The target is an ArsR-family transcriptional regulator from Pseudomonadota: MPNNPELDALFQSLADPTRRAILARLAHGPASVTDLAAPFDMALPSFLQHLRKLEDGGLIETTKQGRVRTCTLKVGALTPARTWMEEQRLLWEGRHDRLEDYLRTLTKGPDHG

The starting antibody Fv has a heavy chain (HC) and a light chain (LC), each numbered sequentially: VH: QVQLQESGPGLVKPSETLSLTCTVSGFSISNYPNHWVRQAPGKGLEWLGVILMNGNTNYNTPFTSRLTISVDTSKNQFSLKLSSVTAADTAVYYCARDNPWYFDHWGQGTLVTVSS VL: EIVLTQSPDFQSVTPKEKVTITCRASQSLFKALHWYQQKPDQSPKLLIKHASTLVSGIPSRFSGSGSGTDFTLTINSLEAEDAATYYCQQDLQLPATFGQGTKLEIK

In silico complex, binder last:
């Protein structure tokens, strides 16, 4: 499938070491923007731009309660990328396995124990 | 006041299952990720695994086939089971709270000896 | 997994000296690096979070610096109770990993 805008946006959101680090930290659970930003040595507007890209890519959601903004991973958001990569893995491994099986039938005959 | 305390048998026979419980107080166990860390005598700290707030677990790669971490929210406890132990599993076992992304509180540790 | 390498493994030090311990990571951590103190027969105690933020209640002679792959714990004017083993730990991603430890002894 040559065009999949949702899958493209997902992979573009992941193609940044800062954004992958943000996601890795959110794997521990929801966190405030302040806590989440703590290990990143950048200005707050730059950090918020990363969060917006992740949110636009469908990977996180942000909720505000009072003065606290909390980020959460969206459950299942990585499924399209995981599914695509698994399909590729099966094609690659299946072709290798089928090739080995085919070559065995050529050299050993039909009833190979 | 936040406290974690490990409990369980201090002696386990080889090939058997090591089973420990961490009892926490001063916080609800469902509100934080909680970890197991061990330290062999005279050695450094080794991370074993975590149980996350949603109940999912993540185990260090060498332990994925032997380790189970579970939680009992009604007792405010989480547990470690490590199967098929050997002398290499002799260590002090710590439980620790994740808040977030660093271990802000640790139990006192409990020594488990695997006798050959 | 992210490997953390501390230096030195062991250091014998005189009271009032400045002590520097380093931690080098196998990949960039940004500032997702923490320092723990473990005194003999005790559990680890958090000293510094996020490379440089001193934890409440920890004496100001402790400080941390660095980002990326190179981090430093500094004890300015060492005291006798600082004899302990020090560990760095990363939380950028699971599995969480520790440095091998740095043992400080008092001369």
């Amino acid at each position: 499938m040559p065009n999949n805008p949702e899958l493209d946006a997902l992979f573009q959101s992941l193609a940044d070491p800062t954004r992958r680090a943000i996601l890795a930290r959110l794997a521990h659970g929801p966190a405030s923007v302040t806590d989440l930003a703590a290990p990143f040595d950048m200005a707050l507007p730059s950090f918020l731009q990363h969060l917006r890209k992740l949110e636009d890519g469908g990977l996180i959601e942000t909720t505000k309660q009072g003065r606290v903004r909390t980020c959460t991973l969206k459950v299942g958001a990585l499924t399209p990328a995981r599914t695509w990569m698994e399909e590729q893995r099966l094609l690659w491994e299946g072709r290798h396995d089928r090739l080995e099986d085919y070559l065995r039938t050529l050299t050993k005959g039909p009833d190979h124990g | 006041q936040v406290q974690l305390q490990e409990s369980g048998p201090g002696l386990v026979k080889p090939s058997e299952t090591l089973s420990l419980t961490c009892t926490v107080s001063g916080f609800s166990i469902s509100n934080y990720p909680n970890h197991w860390v061990r330290q062999a005598p005279g050695k450094g700290l080794e991370w074993l695994g975590v149980i996350l707030m949603n109940g999912n677990t993540n185990y260090n790669t060498p332990f994925t086939s032997r380790l189970t971490i579970s939680v009992d929210t009604s007792k405010n406890q989480f547990s470690l089971k490590l199967s098929s132990v050997t002398a290499a599993d002799t260590a002090v076992y710590y439980c620790a709270r994740d808040n977030p992304w660093y271990f802000d509180h640790w139990g006192q540790g409990t020594l488990v000896t695997v006798s050959s | 997994e992210i490997v953390l390498t501390q230096s030195p493994d062991f250091q014998s030090v005189t009271p009032k000296e400045k002590v520097t311990i380093t931690c080098r990571a196998s990949q960039s951590l940004f500032k997702a690096l923490h320092w723990y103190q473990q005194k003999p027969d005790q559990s680890p105690k958090l000293l510094i979070k996020h490379a440089s933020t001193l934890v409440s209640g920890i004496p100001s002679r402790f400080s941390g610096s660095g980002s990326g792959t190179d981090f430093t714990l500094t004890i300015n004017s060492l005291e006798a109770e600082d004899a302990a083993t020090y560990y760095c730990q990363q939380d950028l991603q699971l599995p969480a990993t520790f440095g091998q430890g740095t043992k400080l002894e008092i001369k």

All structures and binding effects here are computed, not measured.

## A histidine, a threonine and a phenylalanine

HC D98 hydrogen-bonds to target H28, LC F30 lies against target P17, T18, A21 and F40, and LC L92 meets target A21. What does HC D98→H / LC F30→T / LC L92→F do?

It is predicted to diminish binding greatly, so the starting design remains the baseline. The mutant cannot be placed reliably on the target, and no single swap can be blamed.

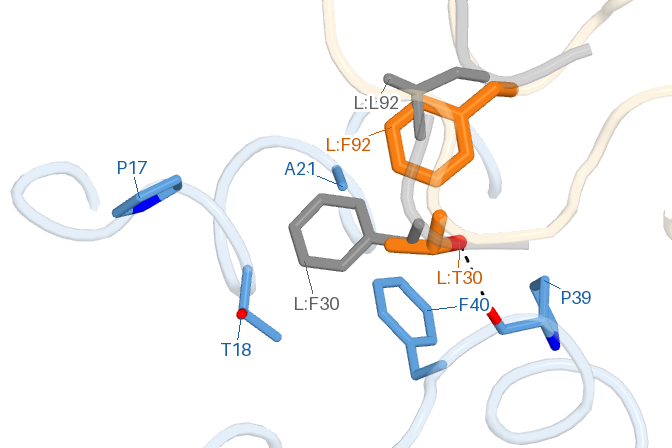
LC F30→T / LC L92→F near target P17, T18, A21 and F40, with old side chains gray, new ones orange and target residues blue. Throughout, dashed lines are the polar contacts of just the one model drawn; only those that persist from model to model count as bonds in the text.

## The first two heavy loops

HC P33 grazes target H28, HC L52 rests against it, and HC M53 contacts target G29. How does HC P33→A / HC L52→F / HC M53→T fare?

This mutant is computed to be favorable and becomes the baseline. HC A33 and F52 both contact target H28, while HC T53 keeps the G29 contact and hydrogen-bonds to the H28 backbone, partly through its own backbone. HC W101 also shifts toward target P39 and F40. The new bonds may anchor the loop, though the swaps cannot be judged separately.

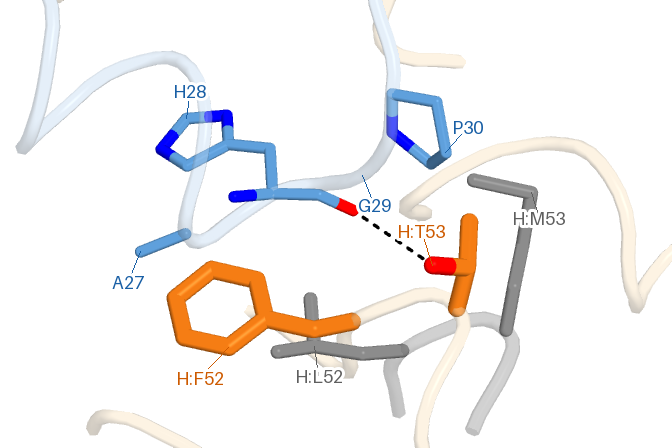
HC M53→T / HC L52→F beside target A27, H28, G29 and P30.

## Serine at HC 100

HC P100, in CDR-H3, sits against target R25 and D35. Would these charged neighbors prefer HC P100→S?

The swap is inferior by the score. Serine hydrogen-bonds to both, yet HC T53 loses its backbone-to-backbone bond with target H28. Proline's rigid ring may be worth more than the added polar contacts.

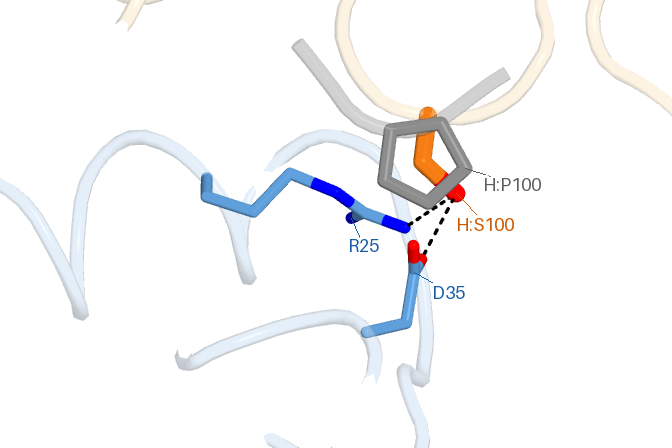
HC P100→S with target R25 and D35.

## Acids on the light chain

LC F30 now contacts target P17 and F40, LC L92 meets target A21, and LC L94 brushes target H28. What follows from LC F30→E / LC L92→D / LC L94→D?

The trio is computed to be highly unfavorable, and no dependable bound structure emerges. Charged groups give up water reluctantly, so these acids probably suit the largely nonpolar patch poorly.

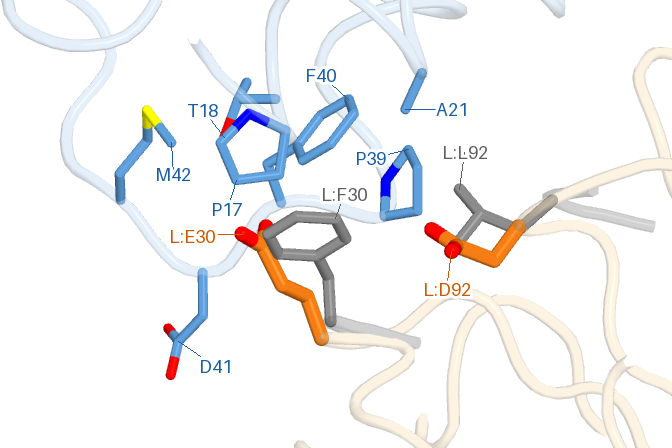
LC F30→E / LC L92→D, overlaid on the baseline pose, near target P17, A21 and F40.

## Three positions off the interface

HC N56, HC N99 and LC V55 make no lasting contact with the target. Does HC N56→G / HC N99→D / LC V55→L matter?

Together the swaps are predicted to diminish binding. The new residues also stay clear of the target, but the main-chain bond between HC T53 and target H28 disappears, perhaps through altered loop shape.

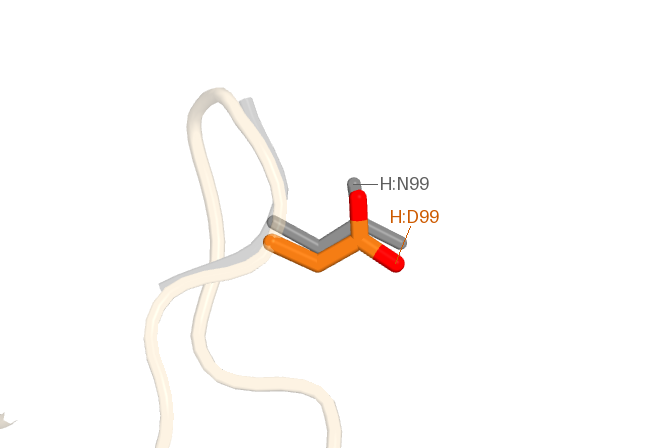
HC N99→D, with no target residue close enough to draw.

## An isomer at LC 29

LC L29, in CDR-L1, has no steady partner on the target. What comes of moving its branch point with LC L29→I?

The change is computed to be unfavorable. Isoleucine finds no partner either, while HC T53 loses its main-chain bond to target H28 and HC P100 leaves target D35. Direct contacts do not explain these remote effects.

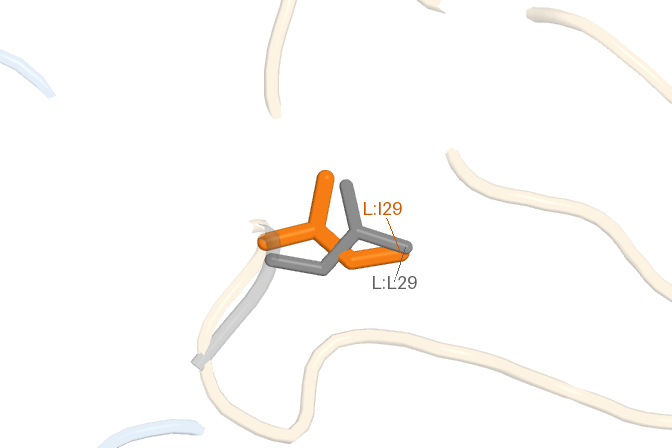
LC L29→I, with no target residue near enough to show.

## HC 34 and HC 98

HC N34, in CDR-H1, does not engage the target, whereas HC D98 hydrogen-bonds to target H28. What should we expect of HC N34→W / HC D98→E?

The pair is predicted to boost binding greatly and becomes the baseline. HC E98 keeps the hydrogen bond, rests against target H28 and adds a salt bridge to target R25, plausibly thanks to its extra methylene. LC L94 also closes on that histidine. HC W34 makes no steady target contact, but may contribute indirectly.

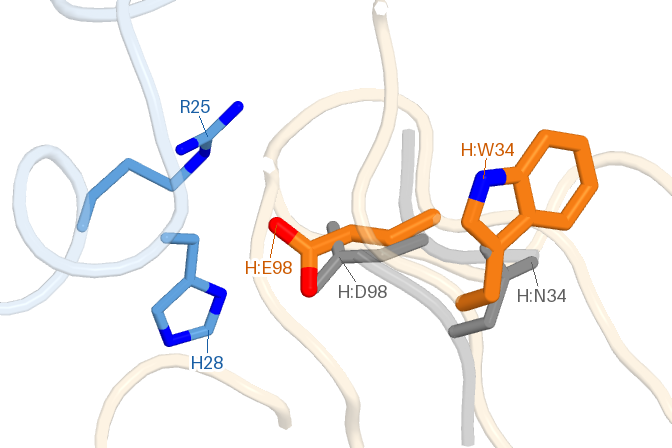
HC D98→E / HC N34→W with target R25 and H28.

## The second loop of each chain

HC F52 lies against target A27 and H28, HC T53 bonds to the target's H28 backbone, and LC H50 contacts target A38 and P39. Where does HC F52→G / HC T53→L / LC H50→F lead?

By the score, this mutant is inferior. LC F50 keeps the same partners, but HC G52 and L53 only skim the target. Losing the ring and the hydrogen bonds in CDR-H2 seems the likeliest cause.

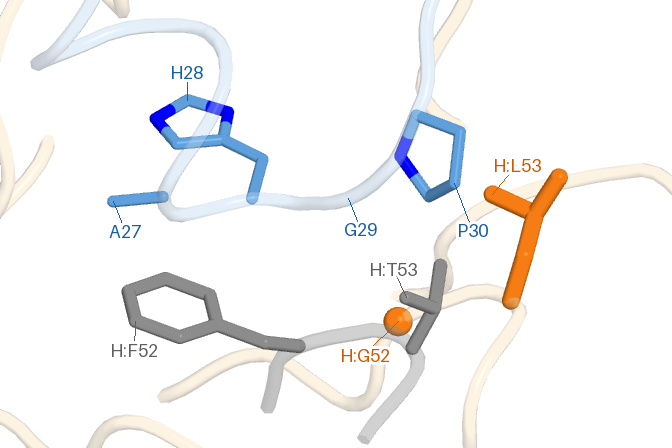
HC T53→L / HC F52→G beside target A27, H28, G29 and P30.

## Phenylalanine at HC 101

HC W101 nestles among target R25, L36, P39 and F40 and hydrogen-bonds to the backbone of target D35. How does HC W101→F compare?

It is far inferior by the score. Phenylalanine cannot donate that bond, and it trades target P39 and F40 for contacts including H28 and A31. HC T53 loses its main-chain bond, and the salt bridge to target R25 passes from HC E98 to LC D91. The larger indole apparently helps position the whole interface.

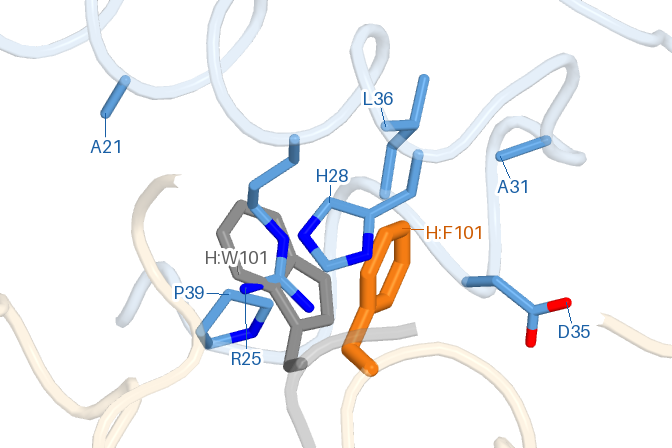
HC W101→F among target R25, H28, A31, D35, L36 and P39.

## Tryptophan at HC 52

The ring of HC F52 meets target A27 and H28. What happens when HC F52→W enlarges it?

The swap is predicted to diminish binding sharply. Tryptophan hydrogen-bonds to the target's H28 backbone but leaves A27, and HC T53 loses both its main-chain bond and its contact with target G29. The extra bulk may displace this neighbor.

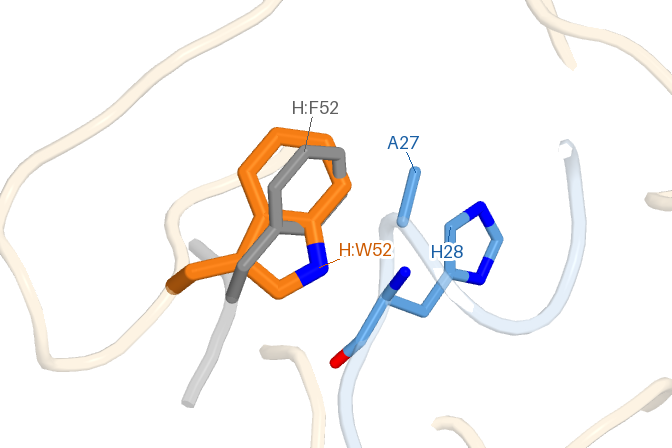
HC F52→W with target A27 and H28.

## Tryptophan at HC 98

HC E98 forms a salt bridge with target R25 and a hydrogen bond with target H28. What is the effect of HC E98→W?

It is computed to be strongly unfavorable. Tryptophan touches both residues but makes neither polar interaction, and HC F52 and T53 shed contacts. Nonpolar surface seems a poor substitute for the carboxylate.

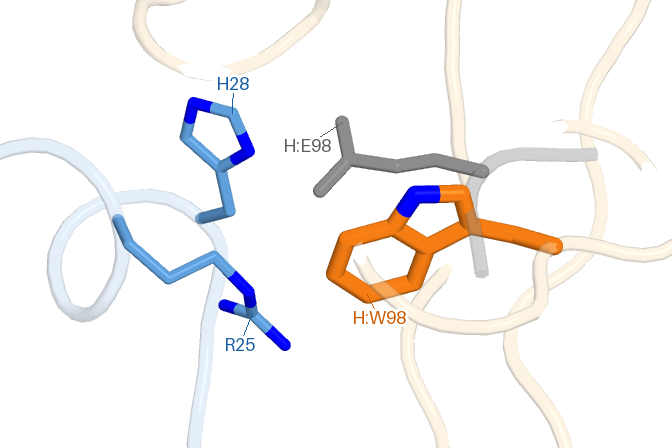
HC E98→W with target R25 and H28.

## Leucine at LC 91

LC D91, in CDR-L3, began with a salt bridge to target R25 but now merely grazes target H28. Which way does LC D91→L go?

The mutant is superior by the score and becomes the baseline. Leucine likewise only grazes target H28, so contacts do not explain the gain. With HC E98 already pairing with target R25, removing a spare acid may lower the cost of shedding water.

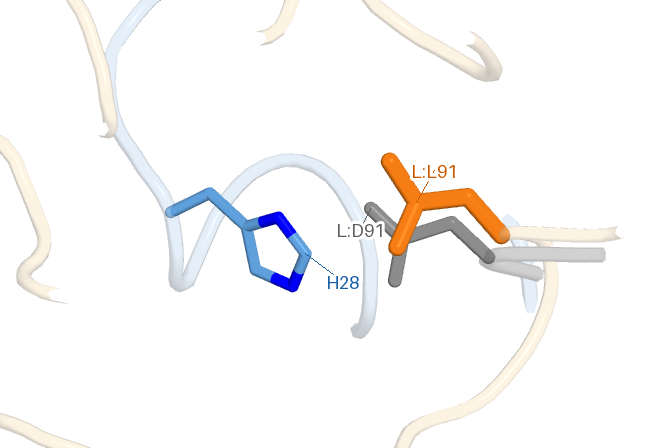
LC D91→L near target H28.

## Tyrosine at HC 98

HC E98 still links target R25 and H28. How does a ring bearing a hydroxyl perform in HC E98→Y?

Tyrosine is predicted to diminish binding greatly. It contacts both residues and hydrogen-bonds to target R25, while HC H35 picks up a bond to target H28. The salt bridge is gone, however, as with tryptophan, suggesting that charge matters here.

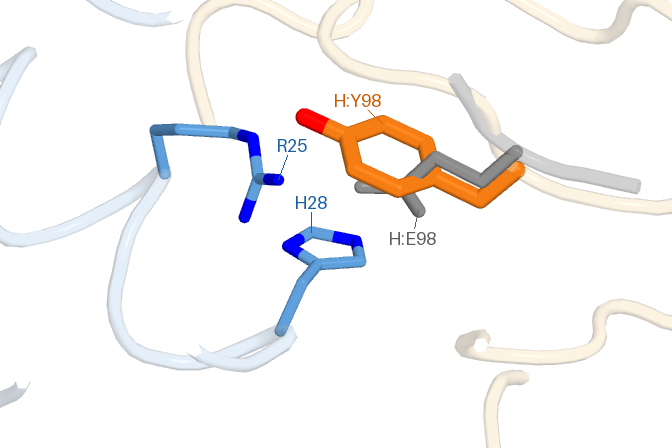
HC E98→Y with target R25 and H28.

## A pair of amides

HC A33 now lightly touches target H28, and HC F52 rests on target A27 and H28. What does HC A33→Q / HC F52→N bring?

The combination is computed to be unfavorable. Both amides make only glancing contacts, and target H28 loses its main-chain bond to HC T53 and its hydrogen bond to HC E98. The missing ring may be responsible, though the glutamine could share the blame.

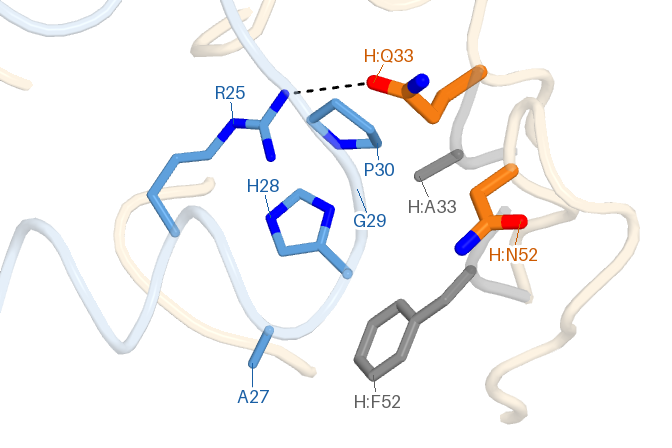
HC A33→Q / HC F52→N near target R25, A27, H28, G29 and P30.

## HC 52 and LC 94

HC F52 and LC L94 both lean on target H28, and the former also reaches target A27. What about HC F52→V / LC L94→H?

By the score, the result is far inferior. Both new residues contact target H28, and LC H94 adds a hydrogen bond to it, but valine falls short of target A27. Either the smaller side chain or the burial of a polar histidine could be costly.

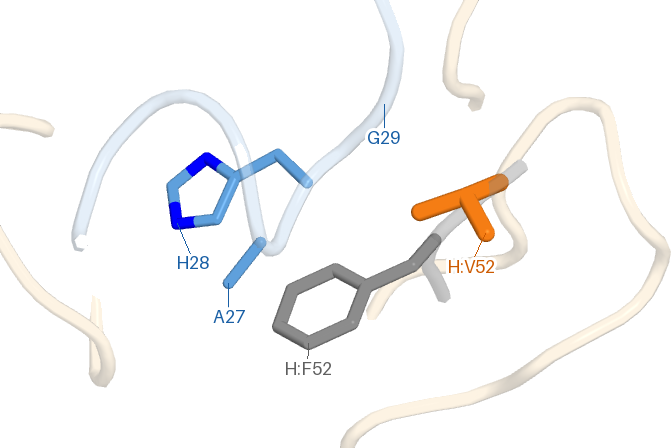
HC F52→V beside target A27, H28 and G29.

## Aspartate at HC 100

HC P100 touches the target's positive R25 and negative D35. How is a charge received there in HC P100→D?

The swap is computed to be very unfavorable. Aspartate forms a salt bridge with target R25, but HC F52 leaves target A27 and HC T53 loses its main-chain bond. As with serine, the loop may miss proline's rigidity, and repulsion from target D35 could add to the penalty.

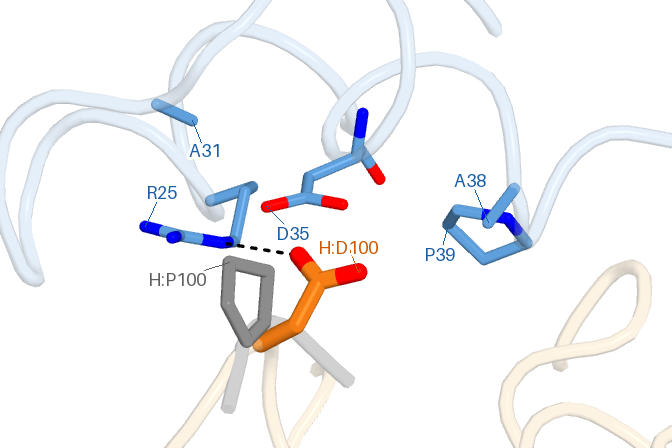
HC P100→D among target R25, A31, D35, A38 and P39.

## What this target wants

The best design, far superior to the start by the score and with a confidently modelled interface, carries HC P33→A / HC N34→W / HC L52→F / HC M53→T / HC D98→E / LC D91→L: VH: QVQLQESGPGLVKPSETLSLTCTVSGFSISNYAWHWVRQAPGKGLEWLGVIFTNGNTNYNTPFTSRLTISVDTSKNQFSLKLSSVTAADTAVYYCARENPWYFDHWGQGTLVTVSS VL: EIVLTQSPDFQSVTPKEKVTITCRASQSLFKALHWYQQKPDQSPKLLIKHASTLVSGIPSRFSGSGSGTDFTLTINSLEAEDAATYYCQQLLQLPATFGQGTKLEIK

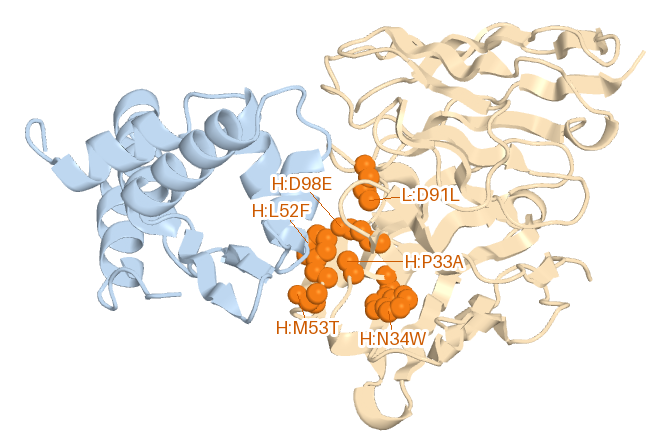
The final complex, with the target pale blue, the binder pale orange and side chains that differ from the start as orange spheres.

The predictions favor a binder built around target R25 and H28. Glutamate at HC 98 reaches both, phenylalanine at HC 52 covers target A27 and H28, and threonine at HC 53 pairs backbone to backbone with that histidine. Proline at HC 100 and tryptophan at HC 101 extend the interface from target R25 to D35, L36, P39 and F40.

On the light chain, the favored design has nonpolar side chains at LC 30, facing target P17 and F40, and at LC 91 and 94, near target H28. LC K31, A32 and H50 surround target P39, though none is varied on its own.

The predictions disfavor aromatics at HC 98, serine or aspartate at HC 100, a smaller ring at HC 101 and a larger one at HC 52. Smaller residues at HC 52 and acids across LC 30, 92 and 94 also fare poorly, although only in combined swaps. Even swaps away from the interface can carry a computed cost, and a new hydrogen bond or salt bridge often fails to make up for the contacts lost around it.